Substitutions in a nanobody against a tautomerase-like protein

The target was a 4-oxalocrotonate tautomerase-like domain-containing protein from Alteromonadaceae.

Target sequence: MPIVKFHLADKDISDDQIESVIEQATQIYAEVLDSPVERIRVFVDLHAPNLIGVGGKLVSKGGKNAPFFEFIVMKGRTLAQRQAIAEQFTAMLAATLNVDRAEIRGNCYTVEPENWSIAGSLASEIRKAEIEARANAAS

Starting nanobody sequence: EVQLVESGGGLVQAGGSLRLSCVASGIDDGLGAMAWYRQPPGNERDWVATILRRGILYADSVKGRFTVSRDNAKNTLYLQMNSLEPEDTATYYCWDVKNNIWGQGTLVTVSS

The predicted pose of the binder on its target:
């Protein structure tokens, strides 16, 4: 279940830019992971500029605009896929928000299936059925 | 397997134009997410542009000067480079984002 949260400064950012971040992140995820768009969640957290410090300087007092993102994928996504997501999110943020890409940071969290809930069921239970179905199809 | 071949690089005077091509083979369902990168001499590879099915993103340094397009019938990605500057000198690569496949690169040299 691909999920990403973008931590952005609530300064000089328009609703159109926020919508663009959400739309483009969804497409990047869908294309890299070969995932249906319906499964993708994108959250944008706008933080007050006086509550963000970059290099010890508040954004409200001229500190740098330095977006941070956290994206979550199920364990088993390859390093190449995770690298492609991180690079494309960075490129998209830099282009959409007119920020220096060198200031953008991101983290990938991998989640074990037994720690992930879909409609109240653990993904480890759903994955068991999938693994058995794949094994039977291979015989 | 997917293979990417860039072409169209060369020597050009500042202010000039070039069009690069990236031909993809081994693609069954048309081009997905594709990107252009460049590597200036002695430097790291820099992002230039990404073309998605529904949009195109450009690095600030090329916005307004470079245009990405695709011809899905030919599985070809294009980079039209106008108003070239010496800082645009680099080896240009195309990248298939989904498959993590890079082309061999094509050298662009912009003289002042």
């Amino acid at each position: 279940m691909p999920i990403v949260k973008f931590h952005l400064a609530d300064k000089d950012i328009s609703d159109d830019q926020i919508e663009s971040v959400i739309e483009q992140a969804t497409q990047i995820y869908a294309e890299v992971l070969d995932s249906p768009v319906e499964r993708i969640r994108v959250f944008v957290d706008l933080h007050a500029p006086n509550l963000i410090g970059v290099g010890g300087k508040l954004v409200s007092k001229g500190g740098k605009n330095a977006p941070f993102f956290e994206f979550i994928v199920m364990k088993g996504r390859t390093l190449a896929q995770r690298q492609a997501i991180a690079e494309q999110f960075t490129a998209m943020l830099a282009a959409t928000l007119n920020v220096d890409r060198a200031e953008i940071r991101g983290n990938c969290y991998t989640v074990e299936p037994e720690n992930w809930s879909i409609a109240g069921s653990l993904a480890s239970e759903i994955r068991k059925a999938e693994i058995e179905a794949r094994a039977n199809a291979a015989s | 397997e997917v293979q990417l071949v860039e072409s169209g690089g060369g020597l050009v005077q500042a202010g000039g134009s070039l069009r690069l091509s990236c031909v993809a083979s081994g693609i069954d369902d048309g081009l997905g997410a594709m990107a252009w990168y460049r590597q200036p001499p002695g430097n790291e590879r820099d992002w230039v542009a990404t073309i998605l099915r529904r949009g195109i993103l450009y690095a600030d340094s090329v916005k307004g000067r470079f245009t990405v397009s695709r011809d899905n019938a030919k599985n070809t990605l294009y980079l039209q480079m106008n108003s070239l500057e010496p800082e645009d000198t680099a080896t240009y690569y195309c990248w298939d984002v989904k498959n993590n496949i890079w082309g061999q690169g094509t050298l662009v040299t912009v003289s002042s």

All structures and binding effects described here were inferred by computation, not observed in experiments.

The first variant changed the binder's leucine 52 to isoleucine in CDR2 and lysine 98 to tyrosine in CDR3 (numbered sequentially along the chain). Leu52 had rested against target Ile28, and Lys98 had formed a salt bridge with target Asp34. The variant was predicted to bind less tightly than the starting design, which remained the baseline. It could not be placed reliably on the target. Tyrosine lacks the charge for a salt bridge, but either substitution could have been responsible.

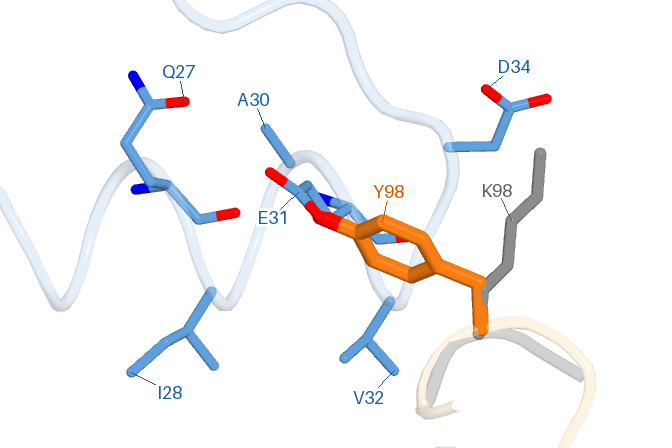
Lysine 98 to tyrosine is overlaid on the baseline pose, with the old side chain gray, the new one orange, and target residues including Glu31, Val32 and Asp34 blue. In every panel, a dashed line is a polar contact in that particular model; the text follows the consensus of the predictions, so the two can differ.

Next came threonine 50 to glutamine in CDR2 and valine 97 to histidine in CDR3. Both original residues had touched target Gln88, Thr50 through a hydrogen bond. Where these substitutions were made, predicted affinity slipped. No dependable pose emerged, perhaps because the larger side chains did not fit around Gln88.

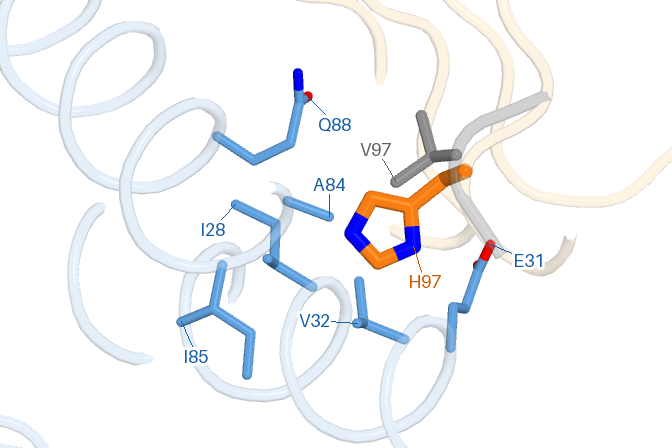
Valine 97 to histidine is overlaid on the baseline pose near target Val32, Ala84 and Gln88.

Changing leucine 52 to phenylalanine enlarged the side chain that met target Ile28. With this substitution, the modelled binder held the target about as firmly, and the baseline was kept. Phe52 retained Ile28 and also reached target Gln27, so there appeared to be room for a ring, though the added contact brought no clear benefit.

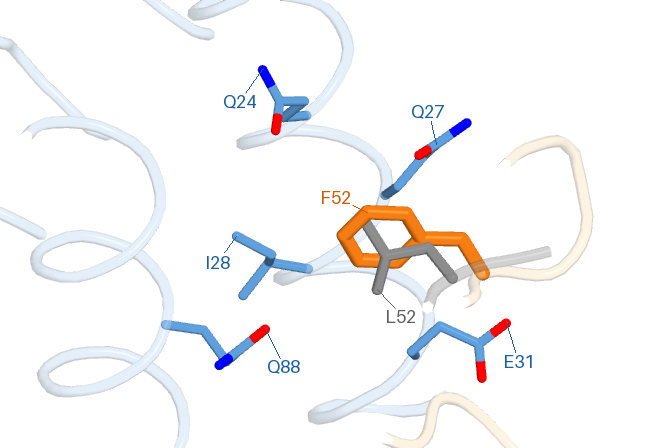
Leucine 52 to phenylalanine is shown with target Gln24, Gln27 and Ile28.

In CDR3, tryptophan 95 to leucine was paired with valine 97 to glutamine. Trp95 had lain across target Ala84, Glu87 and Gln88, with Val97 also against Gln88. This binder was expected to bind less avidly than the baseline. Its position was uncertain, but losing a broad ring and making its neighbor polar plausibly weakened packing on that helix.

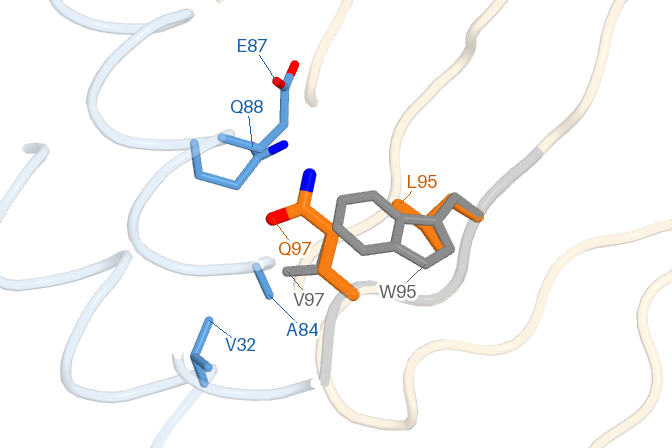
Tryptophan 95 to leucine and valine 97 to glutamine are superimposed on the baseline pose beside target Ala84, Glu87 and Gln88.

Another variant combined leucine 57 to glutamine in CDR2 with asparagine 100 to isoleucine in CDR3. The original residues had contacted target Met92 and Ala80, respectively. The prediction was for looser binding than the baseline, with no well-defined pose. A polar amide may have been a poor partner for methionine, although the two effects were not separated.

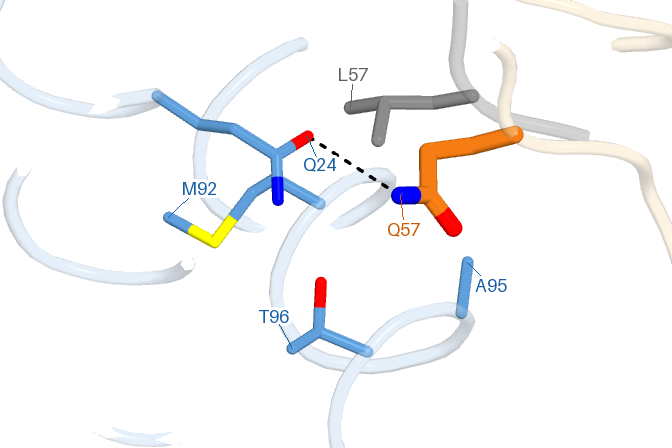
Leucine 57 to glutamine appears with target Gln24, Met92 and Ala95.

Glycine 32 to serine in CDR1 came with tyrosine 58 to threonine in CDR2. Gly32 had only grazed target Glu31, as Tyr58 had target Ala95. Computed affinity was essentially preserved, and the baseline stayed. The new residues made equally faint contacts, suggesting that these peripheral positions tolerated small polar side chains.

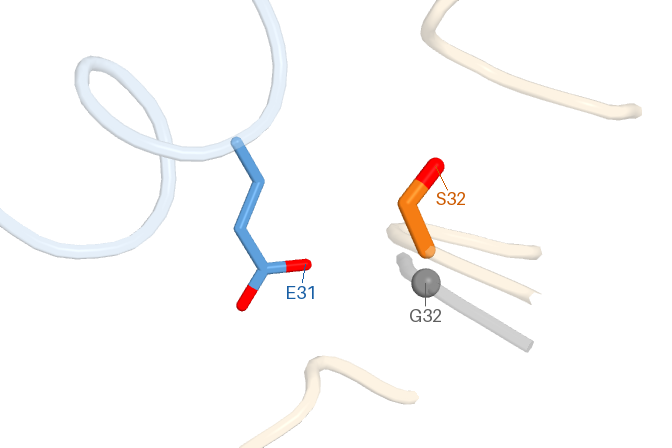
Glycine 32 to serine is shown beside target Glu31.

Tyrosine 58 to glutamine was then combined with valine 97 to aspartate, replacing residues that had brushed target Ala95 and leaned on target Gln88, respectively. With these substitutions, the binder was predicted to hold the target less firmly. Its contacts could not be assigned. Since position 58 had tolerated threonine, the likelier cost was a charge at position 97, where partial burial would strip water from a carboxylate.

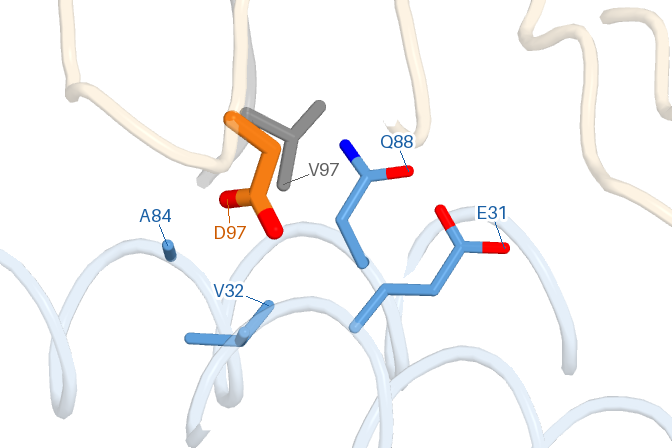
Valine 97 to aspartate is overlaid on the baseline pose near target Glu31, Val32 and Gln88.

Within CDR2, leucine 52 to valine and leucine 57 to lysine altered the partners of target Ile28 and Met92. The resulting binder was expected to bind less avidly than the baseline. No convincing arrangement was found. Shortening one hydrophobic side chain and adding charge to the other may have weakened contact with both target helices.

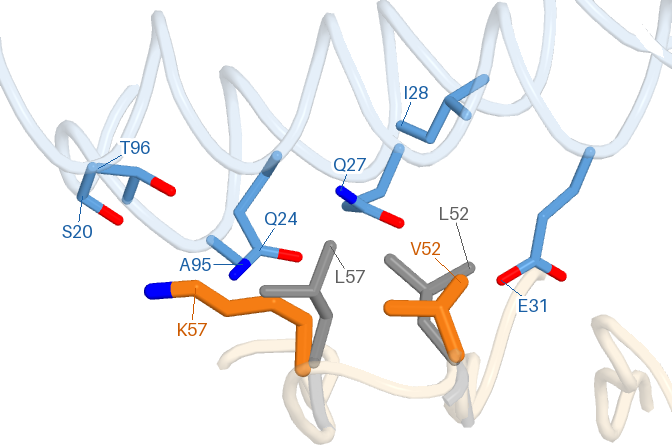
Leucine 52 to valine and leucine 57 to lysine are superimposed on the baseline pose with target Gln24, Ile28 and Ala95.

The next variant carried glycine 32 to arginine and asparagine 100 to aspartate. Gly32 had skimmed target Glu31, while Asn100 had sat against target Ala80. It was computed to bind less tightly than the baseline. Arginine might have seemed a natural partner for the nearby glutamate, but the pose was too uncertain to show such a pairing or explain the loss.

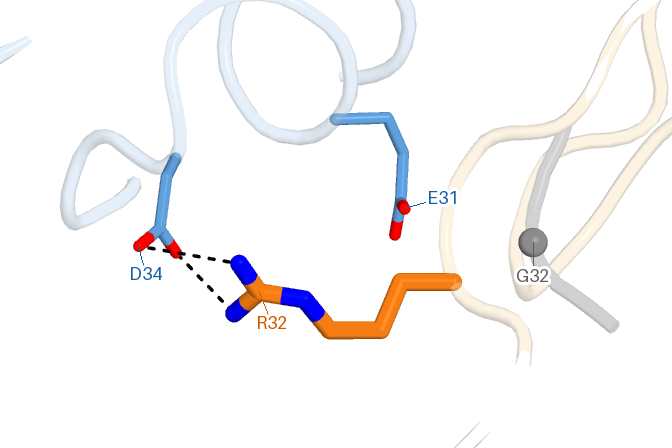
Glycine 32 to arginine appears with target Glu31 and Asp34.

Leucine 52 to isoleucine was then tried by itself, at the contact with target Ile28. Predicted affinity fell, and the binder had no reliable placement. These side chains share their size and hydrophobicity, so shape was the probable cause: isoleucine, like valine, branches next to the backbone, which may have fitted poorly here.

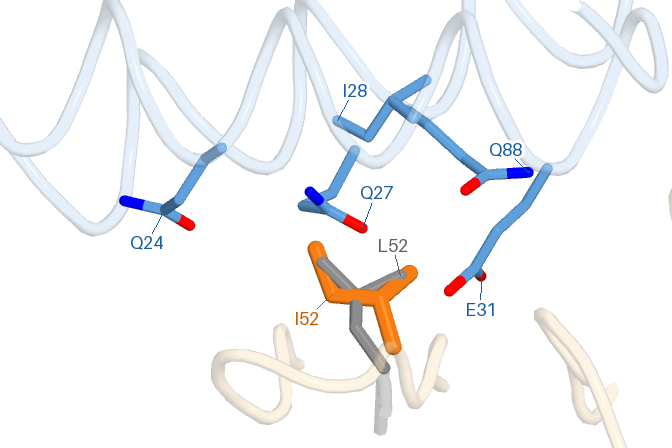
Leucine 52 to isoleucine is shown with target Gln27, Ile28 and Glu31.

Changing leucine 57 to glycine removed the side chain that had met target Met92. With this substitution, the modelled binder held the target less firmly. No clear pose resulted. Lost hydrophobic contact was a likely reason, although glycine could also have made CDR2 more flexible.

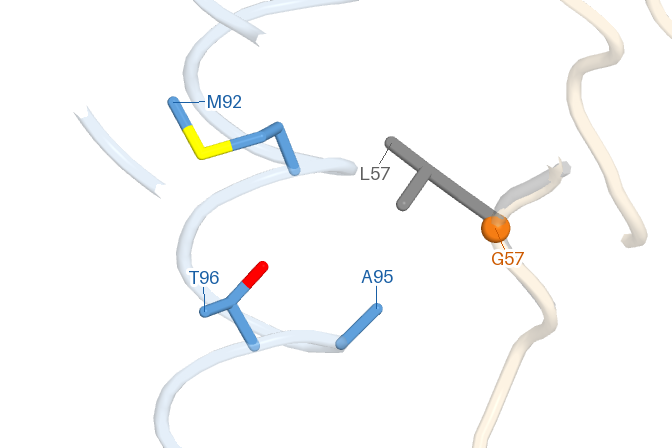
Leucine 57 to glycine is overlaid on the baseline pose beside target Met92, Ala95 and Thr96.

Arginine 54 to lysine was paired with leucine 57 to phenylalanine, both in CDR2. Arg54 had made no consistent target contact, whereas Leu57 had touched target Met92. This binder was expected to bind more avidly, and it became the baseline. Phe57 spanned target Gln24, Ala91, Met92 and Ala95, while Lys54 just brushed target Gln27. Elsewhere, binder Leu52 gained target Gln24 and binder Lys98 gained target Glu31, though binder Trp95 lost target Gln88. The ring's reach across both helices offered a plausible explanation, but neither substitution was tested alone.

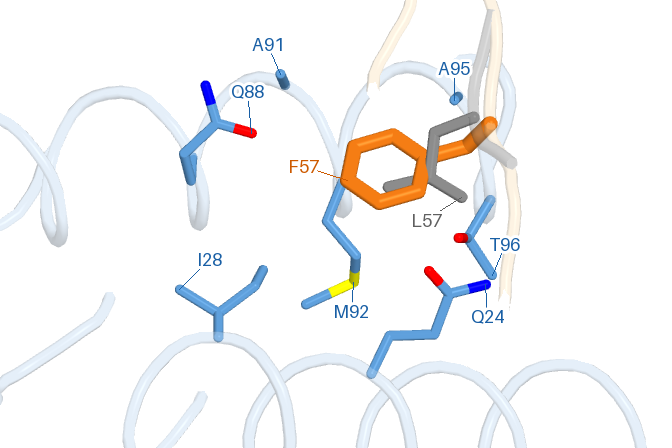
Leucine 57 to phenylalanine is shown among target Gln24, Ala91, Met92 and Ala95.

On this baseline, phenylalanine 57 to tyrosine came with lysine 98 to arginine. Phe57 had occupied the patch around target Met92, and Lys98 had touched target Glu31 and paired with Asp34. The variant was predicted to bind less tightly and was set aside. Tyr57 kept the ring's contacts and added a hydrogen bond to target Gln88. Arg98 lay against target Val32 without the salt bridge, and binder Leu52 lost target Gln24. The new hydrogen bond may not have repaid those losses or the cost of removing water from the hydroxyl.

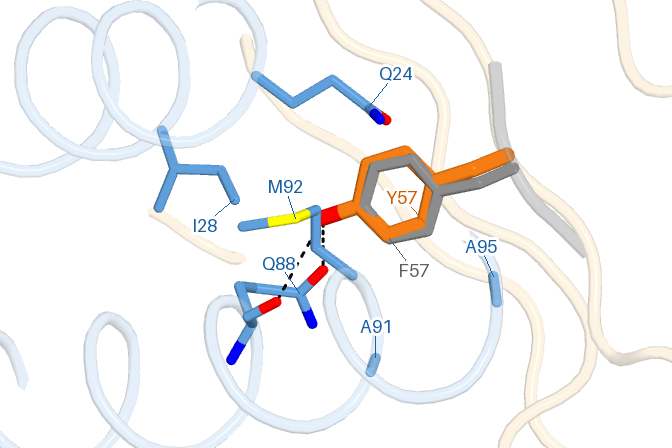
Phenylalanine 57 to tyrosine appears with target Gln24, Gln88 and Met92.

In CDR1, alanine 33 to leucine enlarged a residue that had touched target Glu31 and made a backbone hydrogen bond to it. Where this substitution was made, predicted affinity climbed sharply, and the variant became the baseline. Leu33 lost that bond but pressed against both Ile28 and Glu31 of the target. Binder Leu52 shifted from target Ile28 to Gln27, and binder Arg53 and Lys54 formed backbone hydrogen bonds to Gln27, with Arg53 giving up its backbone bond to Glu31. Leu33 seemed to take over covering the hydrophobic Ile28, letting CDR2 settle into a better position.

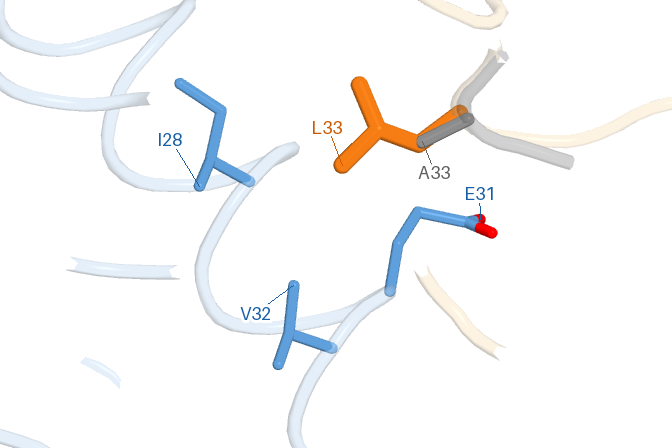
Alanine 33 to leucine is shown with target Ile28, Glu31 and Val32.

Leucine 52 to phenylalanine was tried again, now that Leu52 rested on target Gln24 and Gln27. With it, the modelled binder held the target far less firmly, so leucine was retained. Phe52 contacted target Gln27 and Ile28, and the backbone hydrogen bonds from binder Arg53 and Lys54 to Gln27 disappeared. The ring may have competed with binder Leu33 for space and displaced the loop, which would explain why a previously neutral substitution became costly.

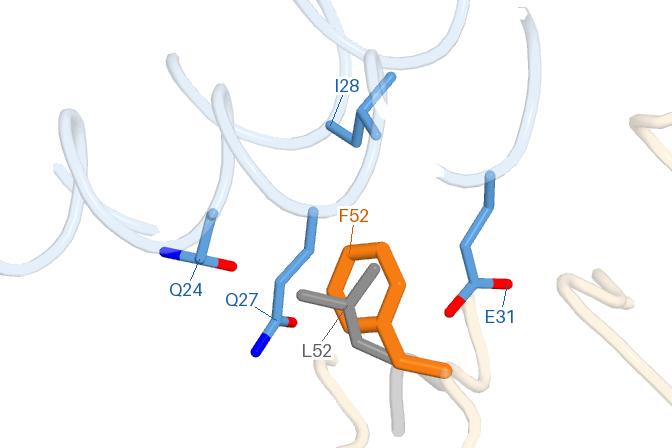
Leucine 52 to phenylalanine appears with target Gln24, Gln27, Ile28 and Glu31.

Threonine 50 to histidine replaced a small residue that had hydrogen-bonded to target Gln88. This binder was expected to bind far less avidly than the baseline and was not carried forward. It had no trustworthy pose. Histidine, like glutamine before it, was probably too large to preserve that bond's geometry.

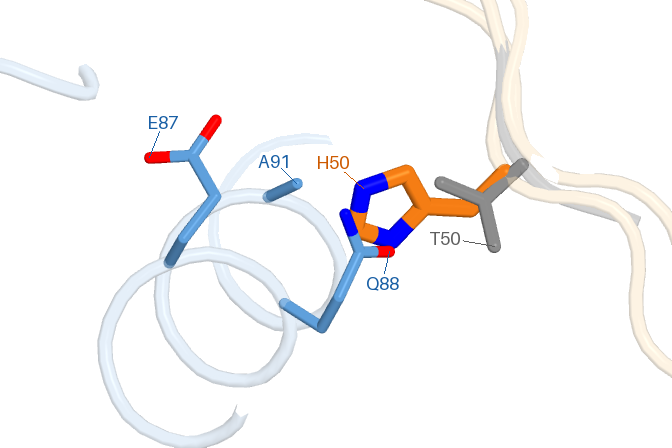
Threonine 50 to histidine is overlaid on the baseline pose near target Glu87, Gln88 and Ala91.

The best design overall carried alanine 33 to leucine, arginine 54 to lysine and leucine 57 to phenylalanine. It was predicted to bind far better than the starting nanobody, with moderate confidence in its modelled interface.

Final sequence: EVQLVESGGGLVQAGGSLRLSCVASGIDDGLGLMAWYRQPPGNERDWVATILRKGIFYADSVKGRFTVSRDNAKNTLYLQMNSLEPEDTATYYCWDVKNNIWGQGTLVTVSS

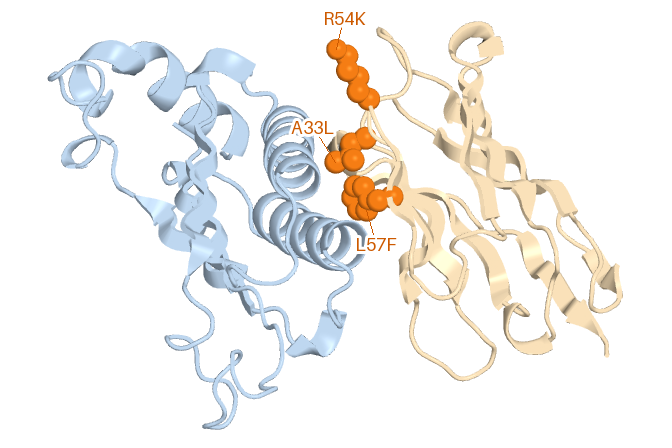
The whole final complex is shown with the target pale blue, the binder pale orange, and the substituted side chains Leu33, Lys54 and Phe57 as orange spheres.

Overall, the predictions favored a binder that laid well-fitting hydrophobic side chains across two target helices. On one, they favored leucine at binder position 33 against target Ile28, leucine at 52 against target Gln24 and Gln27, and backbone hydrogen bonds from 53 and 54 to Gln27. On the other, they favored a large nonpolar residue at 57 over target Met92, best seen with phenylalanine alongside binder Lys54, and a small hydrogen-bonding threonine at 50 facing target Gln88.

Around this core, the favored design kept salt bridges from binder Lys98 to target Asp34 and from binder Arg53 to target Glu31. Binder Tyr37 hydrogen-bonded to target Glu87 and Gln88, while binder Trp47 and Trp95 covered target Ala91 and Ala84, respectively. None of these supporting residues was tested in isolation.

The predictions argued most directly against histidine at binder position 50, isoleucine at 52, glycine at 57, and phenylalanine at 52 once Leu33 was present. Paired substitutions gave less certain grounds to avoid polar or charged side chains at 57 and 97, and to leave Trp95 and Lys98 in place.